# Tuning a nanobody against a LytTR-type domain

The target is an HTH LytTR-type domain-containing protein from Rudanella, and the sequence used here may be just one domain of it. The binding site is built mostly from strands and loops, with nonpolar side chains set among polar and positively charged ones.

Target sequence: MLCSSPLQKPMLAGKDQSAYLRIPGYKNRLTVDQIVWVQGDGNYCRIHLVNGRQIMISQTLKVMEGILPQLTRIHKSSMVNPGHVQDIHTLPGHHTGSVRLTGGVELSVARRRLDGVMALFRQPQMA

The binder is a 118-residue nanobody, starting from: QVQLVETGGGLVQPGGSLKLSCAASGSVDDDYLMGWYRQAPGKQRELVATMLGGDRTYSEDSVKGRFTISRDNAKNTVYLQMNSLKPEDTAVYYCNALRLGDSVTDYWGQGTQVTVSS

Here is the predicted structure of the unmutated complex.
């Protein structure tokens, strides 16, 4: 059974969402609130931006996790910006879940991470 | 403020080559990430290749080894050399210039059609 309820978004760390990420070899910087999620792909990461575009970074997801503490790791290959999570869907009894992000992307949450992800997004009382 | 004009598209047989060019009006060497995207009929626009900051480049796995992006800073022009073309490469190819900063702004060209057909 799908369980879908309105999310209560986590309180953004105020200054952390206004923090910047610098891209090597590029003068301008990227504010963290522009980042929807980061996709790991071997030696590269794809930074998915609010306008639907991607920036490629020659770094592993593990390294990027340290650089972007504002984001939440949800899977071996993905971390998300909590401010861009629109919905969480779960299948009770199967211990599986997914998140839907700004722009409509839906990503799986690793089983071992599901409880922590659910706790991060305080849910309204279940009616 | 930035205009992008793509040229070099056309009809080519499988195995052939094309070189796309994207000329930018204004300066794109300071604050713009330049890249090539494509959109096939019925599909979403997808990244093909992009400049990484500095002179480094990236190409998607589906075109790696066949397509090469390059940039001529003196002419504000980026290129996409496409070799060993396949029917699956048929799409409209778009140049994109992405400026980072307090807000993220991008500019798109009008696109150039590439058709690979025997």
């Amino acid at each position: 059974m799908l369980c879908s309820s309105p999310l209560q978004k986590p309180m953004l760390a105020g200054k952390d969402q206004s923090a910047y990420l610098r891209i090597p070899g590029y003068k301008n910087r990227l504010t963290v609130d522009q980042i929807v999620w980061v996709q790991g792909d071997g030696n590269y990461c794809r930074i998915h931006l609010v306008n639907g575009r991607q920036i490629m970074i020659s770094q592993t997801l593990k390294v990027m996790e340290g650089i972007l503490p504002q984001l939440t790791r949800i899977h071996k290959s993905s971390m998300v910006n909590p401010g861009h999570v629109q919905d969480i869907h779960t299948l009770p009894g199967h211990h599986t879940g997914s998140v839907r992000l700004t722009g409509g992307v839906e990503l799986s949450v690793a089983r071992r991470r599901l409880d922590g992800v659910m706790a991060l997004f305080r849910q309204p009382q279940m009616a | 403020q930035v205009q992008l004009v793509e040229t070099g598209g056309g009809l080519v047989q499988p195995g052939g080559s094309l070189k796309l060019s994207c000329a930018a009006s204004g300066s794109v060497d300071d604050d713009y990430l330049m890249g090539w995207y494509r959109q096939a009929p019925g599909k979403q626009r997808e990244l093909v290749a992009t400049m990484l900051g500095g002179d480094r480049t990236y190409s998607e796995d589906s075109v790696k080894g066949r397509f090469t992006i390059s940039r001529d800073n003196a002419k504000n022009t980026v290129y996409l050399q496409m070799n060993s073309l396949k029917p699956e490469d048929t799409a409209v190819y778009y140049c994109n210039a992405l400026r980072l900063g307090d807000s993220v702004t991008d500019y798109w060209g009008q696109g150039t059609q590439v058709t690979v057909s025997s």

All structures and outcomes here are model predictions, and experiments might tell a different story. Numbering runs sequentially along each chain, without an antibody scheme.

At the outset, all three binder loops (CDR1, CDR2 and CDR3) and part of the framework meet the target, covering its Y26, I55 and M56 and pairing with its R46 and R53. Each mutant is built on, and compared with, the current lead.

## 1. What does R99Y do in CDR3?

The binder's R99 only grazes the target's Y26 and N28. With tyrosine in its place, the mutant scores above the starting design and becomes the current lead.

Y99 rests against the target's N28 and hydrogen bonds to it. The binder's D30 and D31 also engage the target's K27, although some CDR3 backbone bonds are lost. A neutral ring probably suits this spot better than a positive side chain near the target's positive K27 and R29.

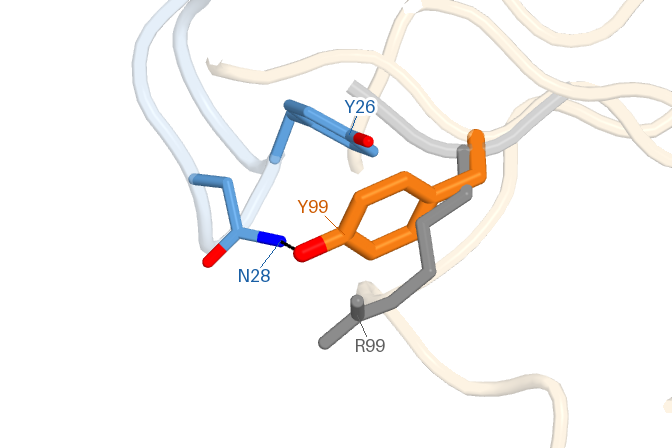
R99Y beside the target's Y26 and N28, with the old side chain in gray, the new one in orange and target residues in blue. Only one of the repeated predictions is pictured each time, with dashes for its possible hydrogen bonds; some don't hold up in repeat predictions, and the text doesn't count them.

## 2. How does L100F compare?

Next door, the binder's L100 lies against the target's Y26, L30 and I55, and its backbone hydrogen bonds to Y26. Phenylalanine scores above the current lead, so L100F is carried forward with R99Y.

F100 keeps all three neighbors, adds the target's I23 and N28, and shifts its backbone bond to N28. The broader ring likely fills this largely nonpolar patch more completely, enough to offset the loss of CDR1's bonds to the target's Y26 and K27.

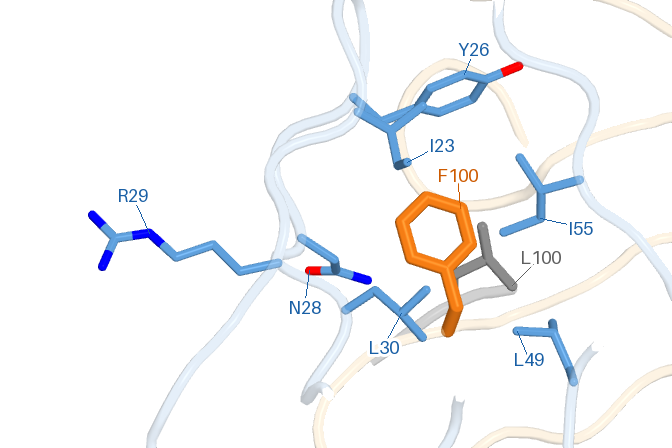
L100F among the target's I23, Y26, N28, R29, L30, L49 and I55.

## 3. What does an extra carbon do in V104I?

The binder's V104, also in CDR3, touches the target's Q34 and N51 and makes a backbone hydrogen bond to Q34. The isoleucine mutant scores below the current lead and is set aside.

I104 contacts the target's L30, Q34 and L49, but the backbone bond and the N51 contact disappear. The binder's L98 also loses touch with the target's L49. The longer side chain may nudge the loop out of place, a cost that new framework bonds to the target's R53 do not seem to cover.

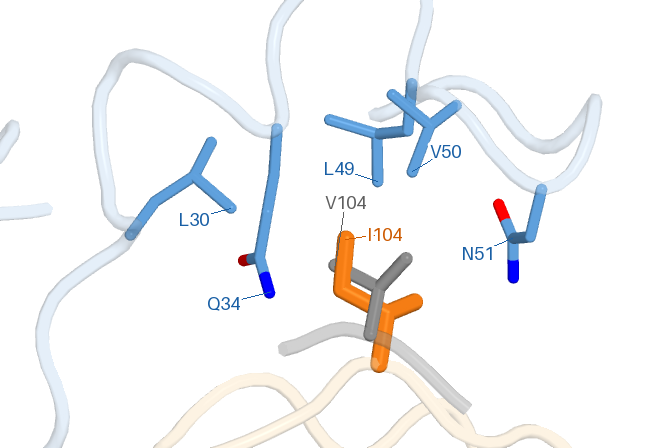
V104I with the target's L30, Q34, L49, V50 and N51.

## 4. Where does T105N lead?

The binder's T105 sits in CDR3 and just brushes the target's N51. Asparagine here scores far below the current lead.

The model cannot place this mutant on the target with confidence, and so faint an original contact does not explain why. Threonine's branched side chain favors an extended backbone, so it may be helping to shape the loop.

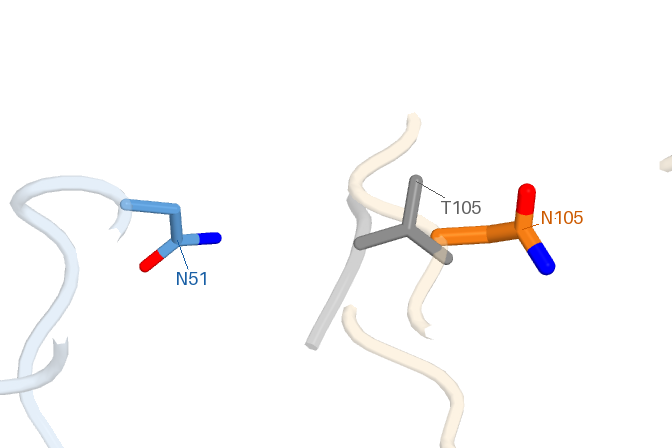
T105N laid onto the earlier design's pose, near the target's N51.

## 5. What about T105G?

Glycine removes the same binder side chain altogether, along with its glancing contact with the target's N51. The score falls far below that of the current lead.

Again no reliable binding arrangement emerges. Asparagine and glycine both lack threonine's branching next to the backbone, which fits a structural role for T105 without proving one.

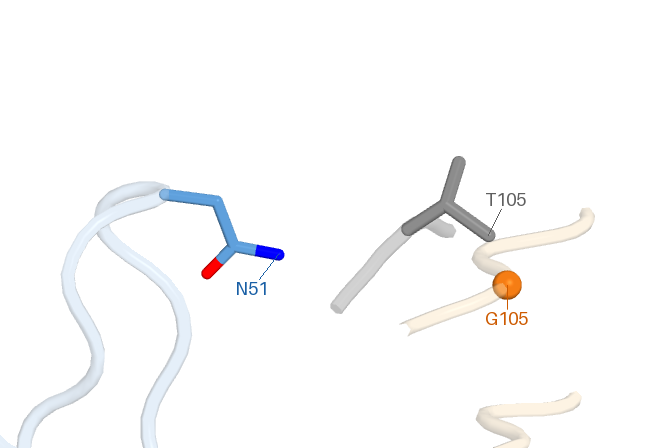
T105G near the target's N51.

## 6. How does CDR3 respond to G101A?

The binder's G101 hydrogen bonds to the target's T31, including a backbone-to-backbone link. Adding alanine's methyl group gives a mutant that scores far below the current lead.

A101 loses the bonds to the target's T31 and only skims its N28 and R29. Glycine can approach closely and adopt backbone angles that other residues resist, and this pairing probably needs one or both of those abilities.

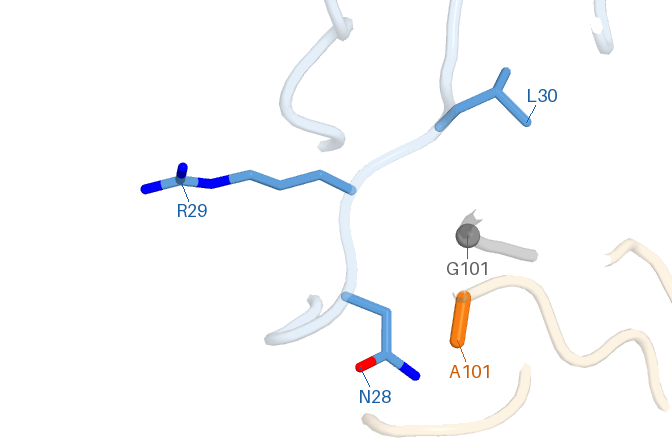
G101A beside the target's N28, R29 and L30.

## 7. What happens with a polar residue in L98Q?

The binder's L98, in CDR3, nestles against the target's L49, R53 and I55. Glutamine scores far below the current lead.

There is no dependable pose to inspect. Two of leucine's partners are hydrophobic, and arginine has a nonpolar stem, so an amide here would likely give up water without finding good hydrogen bonds in return.

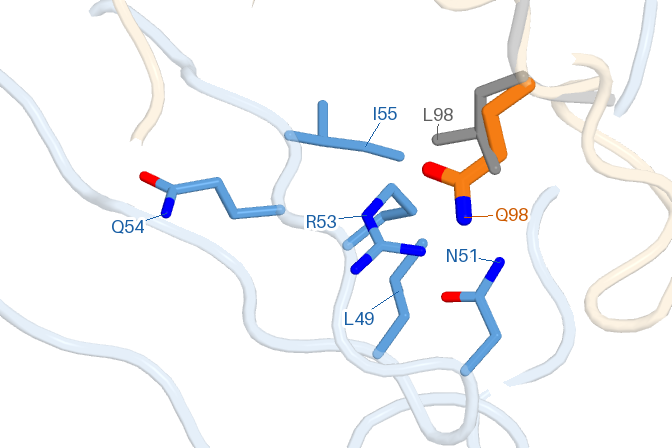
L98Q laid onto the earlier design's pose, with the target's L49, N51, R53, Q54 and I55.

## 8. How does L33R play out in CDR1?

The binder's L33 leans on the target's Y26 and I55. Swapping it for arginine produces a score far below the current lead's.

The prediction settles on no convincing complex. Because the binder's F100 touches the same two residues, the mutation probably pushes a long, charged side chain into a shared hydrophobic cluster.

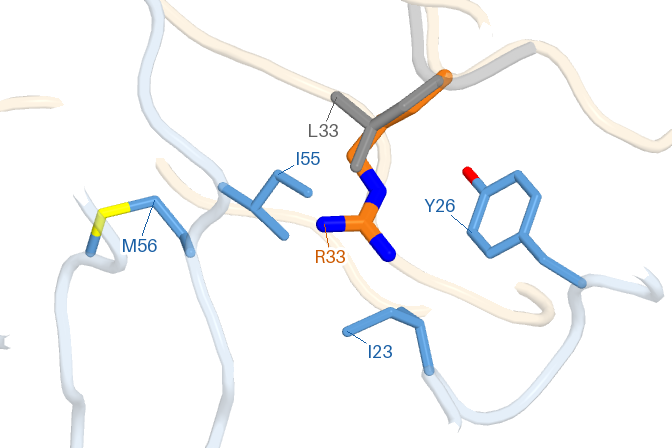
L33R laid onto the earlier design's pose, with the target's I23, Y26, I55 and M56.

## 9. What does a longer acid do in D106E?

The binder's D106, in CDR3, lies against the target's R53 and forms a salt bridge with it. Glutamate keeps the charge, yet scores far below the current lead.

Its position on the target is too uncertain to read contacts from. Negative charge alone appears insufficient, perhaps because the extra carbon carries the acid past the spot where it pairs well.

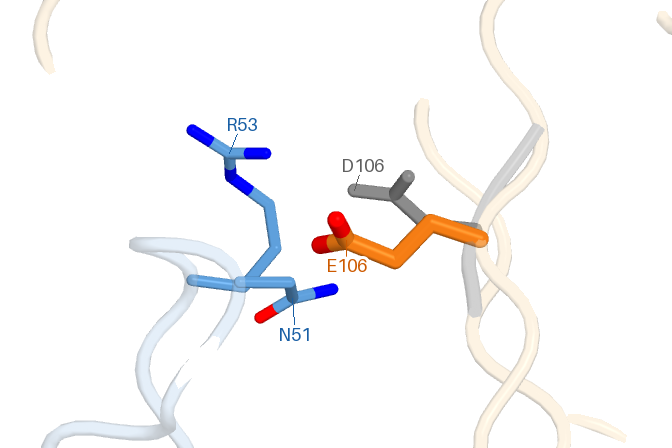
D106E laid onto the earlier design's pose, near the target's N51 and R53.

## 10. And a neutral amide in D106N?

Asparagine has roughly the shape of the binder's D106, without the charge behind its salt bridge to the target's R53. This mutant also lands far below the current lead.

It too lacks a trustworthy pose. Together, the two substitutions suggest that this position needs both aspartate's charge and its short reach.

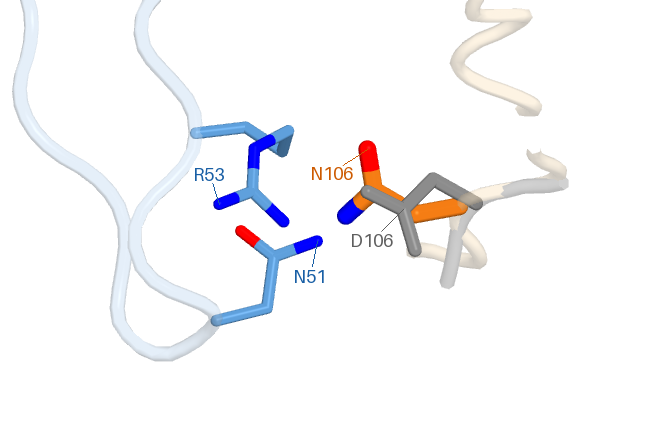
D106N laid onto the earlier design's pose, near the target's N51 and R53.

## 11. What does a ring do in L98F?

Phenylalanine offers a larger nonpolar alternative to the binder's L98, which contacts the target's L49, R53 and I55. It scores far below the current lead.

The model finds no well-defined way to dock it. With glutamine faring similarly, the site seems to want something both hydrophobic and leucine-shaped, and a rigid ring may simply not fit.

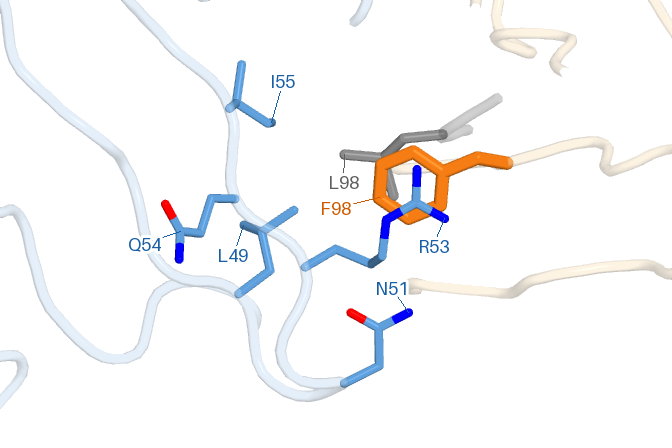
L98F with the target's L49, N51, R53, Q54 and I55.

## 12. What follows from Y32N?

The binder's Y32, in CDR1, makes only marginal contact with the target's Y26. Replacing it with asparagine sends the score far below the current lead's.

The predicted complex becomes uncertain, which the interface contacts do not account for. The ring may support the nanobody's own loops.

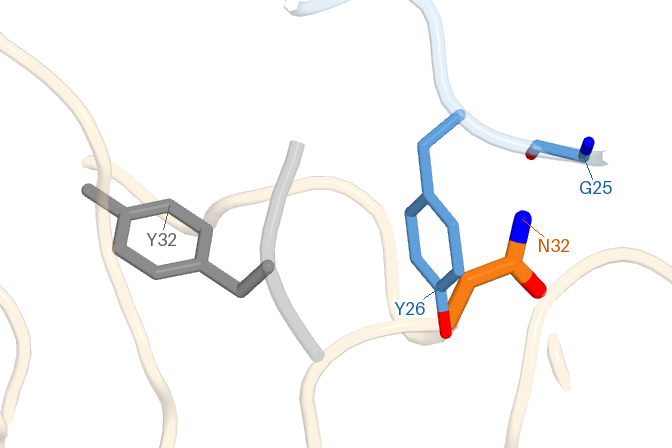
Y32N laid onto the earlier design's pose, near the target's G25 and Y26.

## 13. How does CDR2 take L52R?

The binder's L52 sits against the target's M56. The arginine mutant scores far below the current lead.

No credible pose results. The binder's T50 and Y58 also gather around the target's M56, and a charge is probably costly to bury on that nonpolar surface.

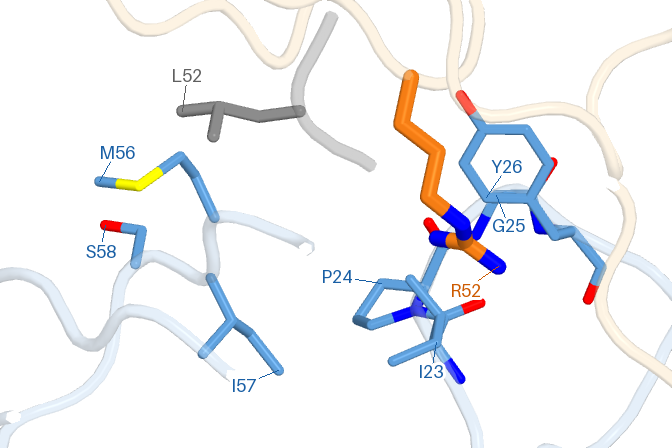
L52R laid onto the earlier design's pose, with the target's I23 to Y26 and M56 to S58.

## 14. What about L52M?

Here the binder's L52, resting on the target's M56, gives way to an unbranched methionine. This mutant scores above the current lead and takes its place.

M52 keeps the contact with the target's M56 and extends to its Y44 and I57. Elsewhere, the binder's D30 forms a salt bridge with the target's K27, while CDR3 gains some contacts and sheds others. Like arginine, methionine is long and flexible, but it is uncharged, which likely lets it spread comfortably over this surface.

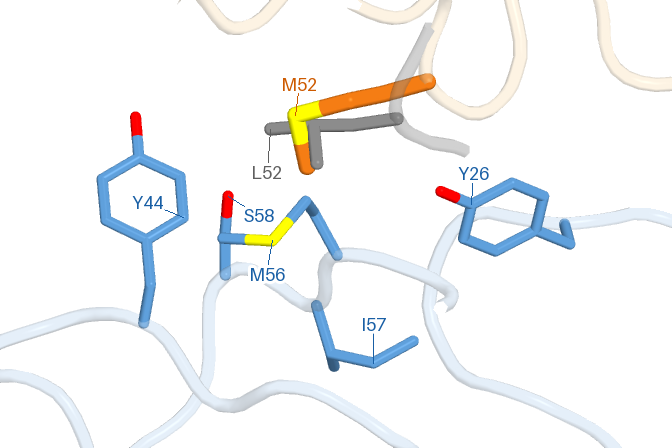
L52M with the target's Y26, Y44, M56, I57 and S58.

## 15. What does a side chain change in G53L?

The binder's G53, in CDR2, lightly touches the target's G25 and Y26. Leucine scores far below the current lead, which now includes L52M.

L53 does find partners, contacting the target's Y26, I55 and I57 and pairing its backbone with that of M56. However, the binder's D30, L33 and L47 lose their contacts with the target's K27, Y26 and M56, respectively. Making room for leucine seems to rearrange the interface at a net cost.

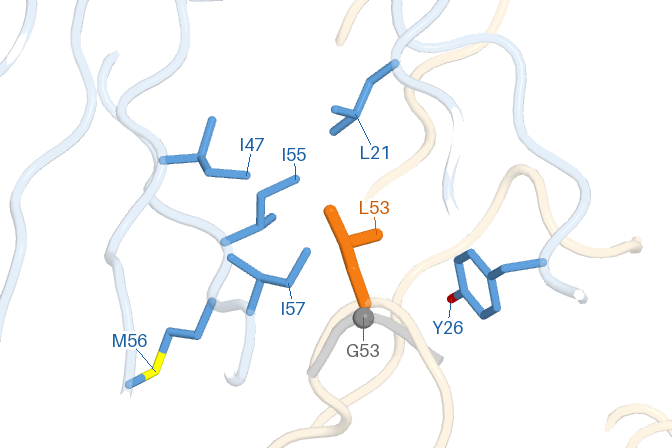
G53L with the old binder laid onto the new pose, showing the target's L21, Y26, I47, I55, M56 and I57.

## 16. How does G54H fare?

The binder's G54, also in CDR2, barely reaches the target's G25. With histidine there, the score is far below that of the current lead.

H54 makes no lasting contact with the target. CDR1 gains backbone bonds to the target's Y26, but the binder's D30 loses its salt bridge and its M52 slips off the target's Y44. Glycine may be what allows this turn its shape.

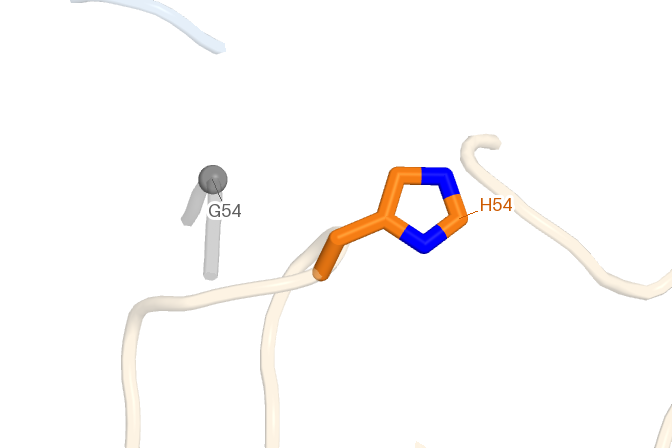
G54H with the old binder laid onto the new pose, where no target residue is close enough to be drawn.

## What this target wants from a binder

The best design is L52M+R99Y+L100F, which scores far above the start and has a confidently predicted interface.

Its sequence is: QVQLVETGGGLVQPGGSLKLSCAASGSVDDDYLMGWYRQAPGKQRELVATMMGGDRTYSEDSVKGRFTISRDNAKNTVYLQMNSLKPEDTAVYYCNALYFGDSVTDYWGQGTQVTVSS

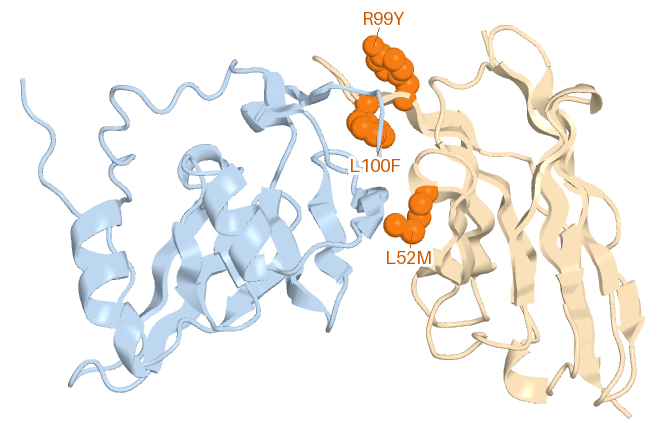
The final complex, with the target in pale blue, the binder in pale orange and the side chains that differ from the start as orange spheres.

The predictions favor a hydrophobic center with well-matched shapes. The binder's F100 and L33 cover the target's Y26 and I55, and its L98 meets the target's L49 and R53. The binder's M52 joins L47, T50 and Y58 around the target's M56. Tyrosine is preferred to arginine at binder position 99, although it keeps no clear target contact in the final model.

Around that center, acids meet positive charges: the binder's D30 and D31 pair with the target's K27, its E60 with the target's R46, and its D106 with the target's R53. Only D106 is varied here, and both its length and charge appear to matter.

The predictions argue against arginine at binder positions 33 and 52, a polar or aromatic residue at 98, and extra bulk at 104. They also favor keeping the binder's G53, G54, G101, Y32 and T105. Most of these hardly touch the target, but they may hold the loops in the shapes it needs.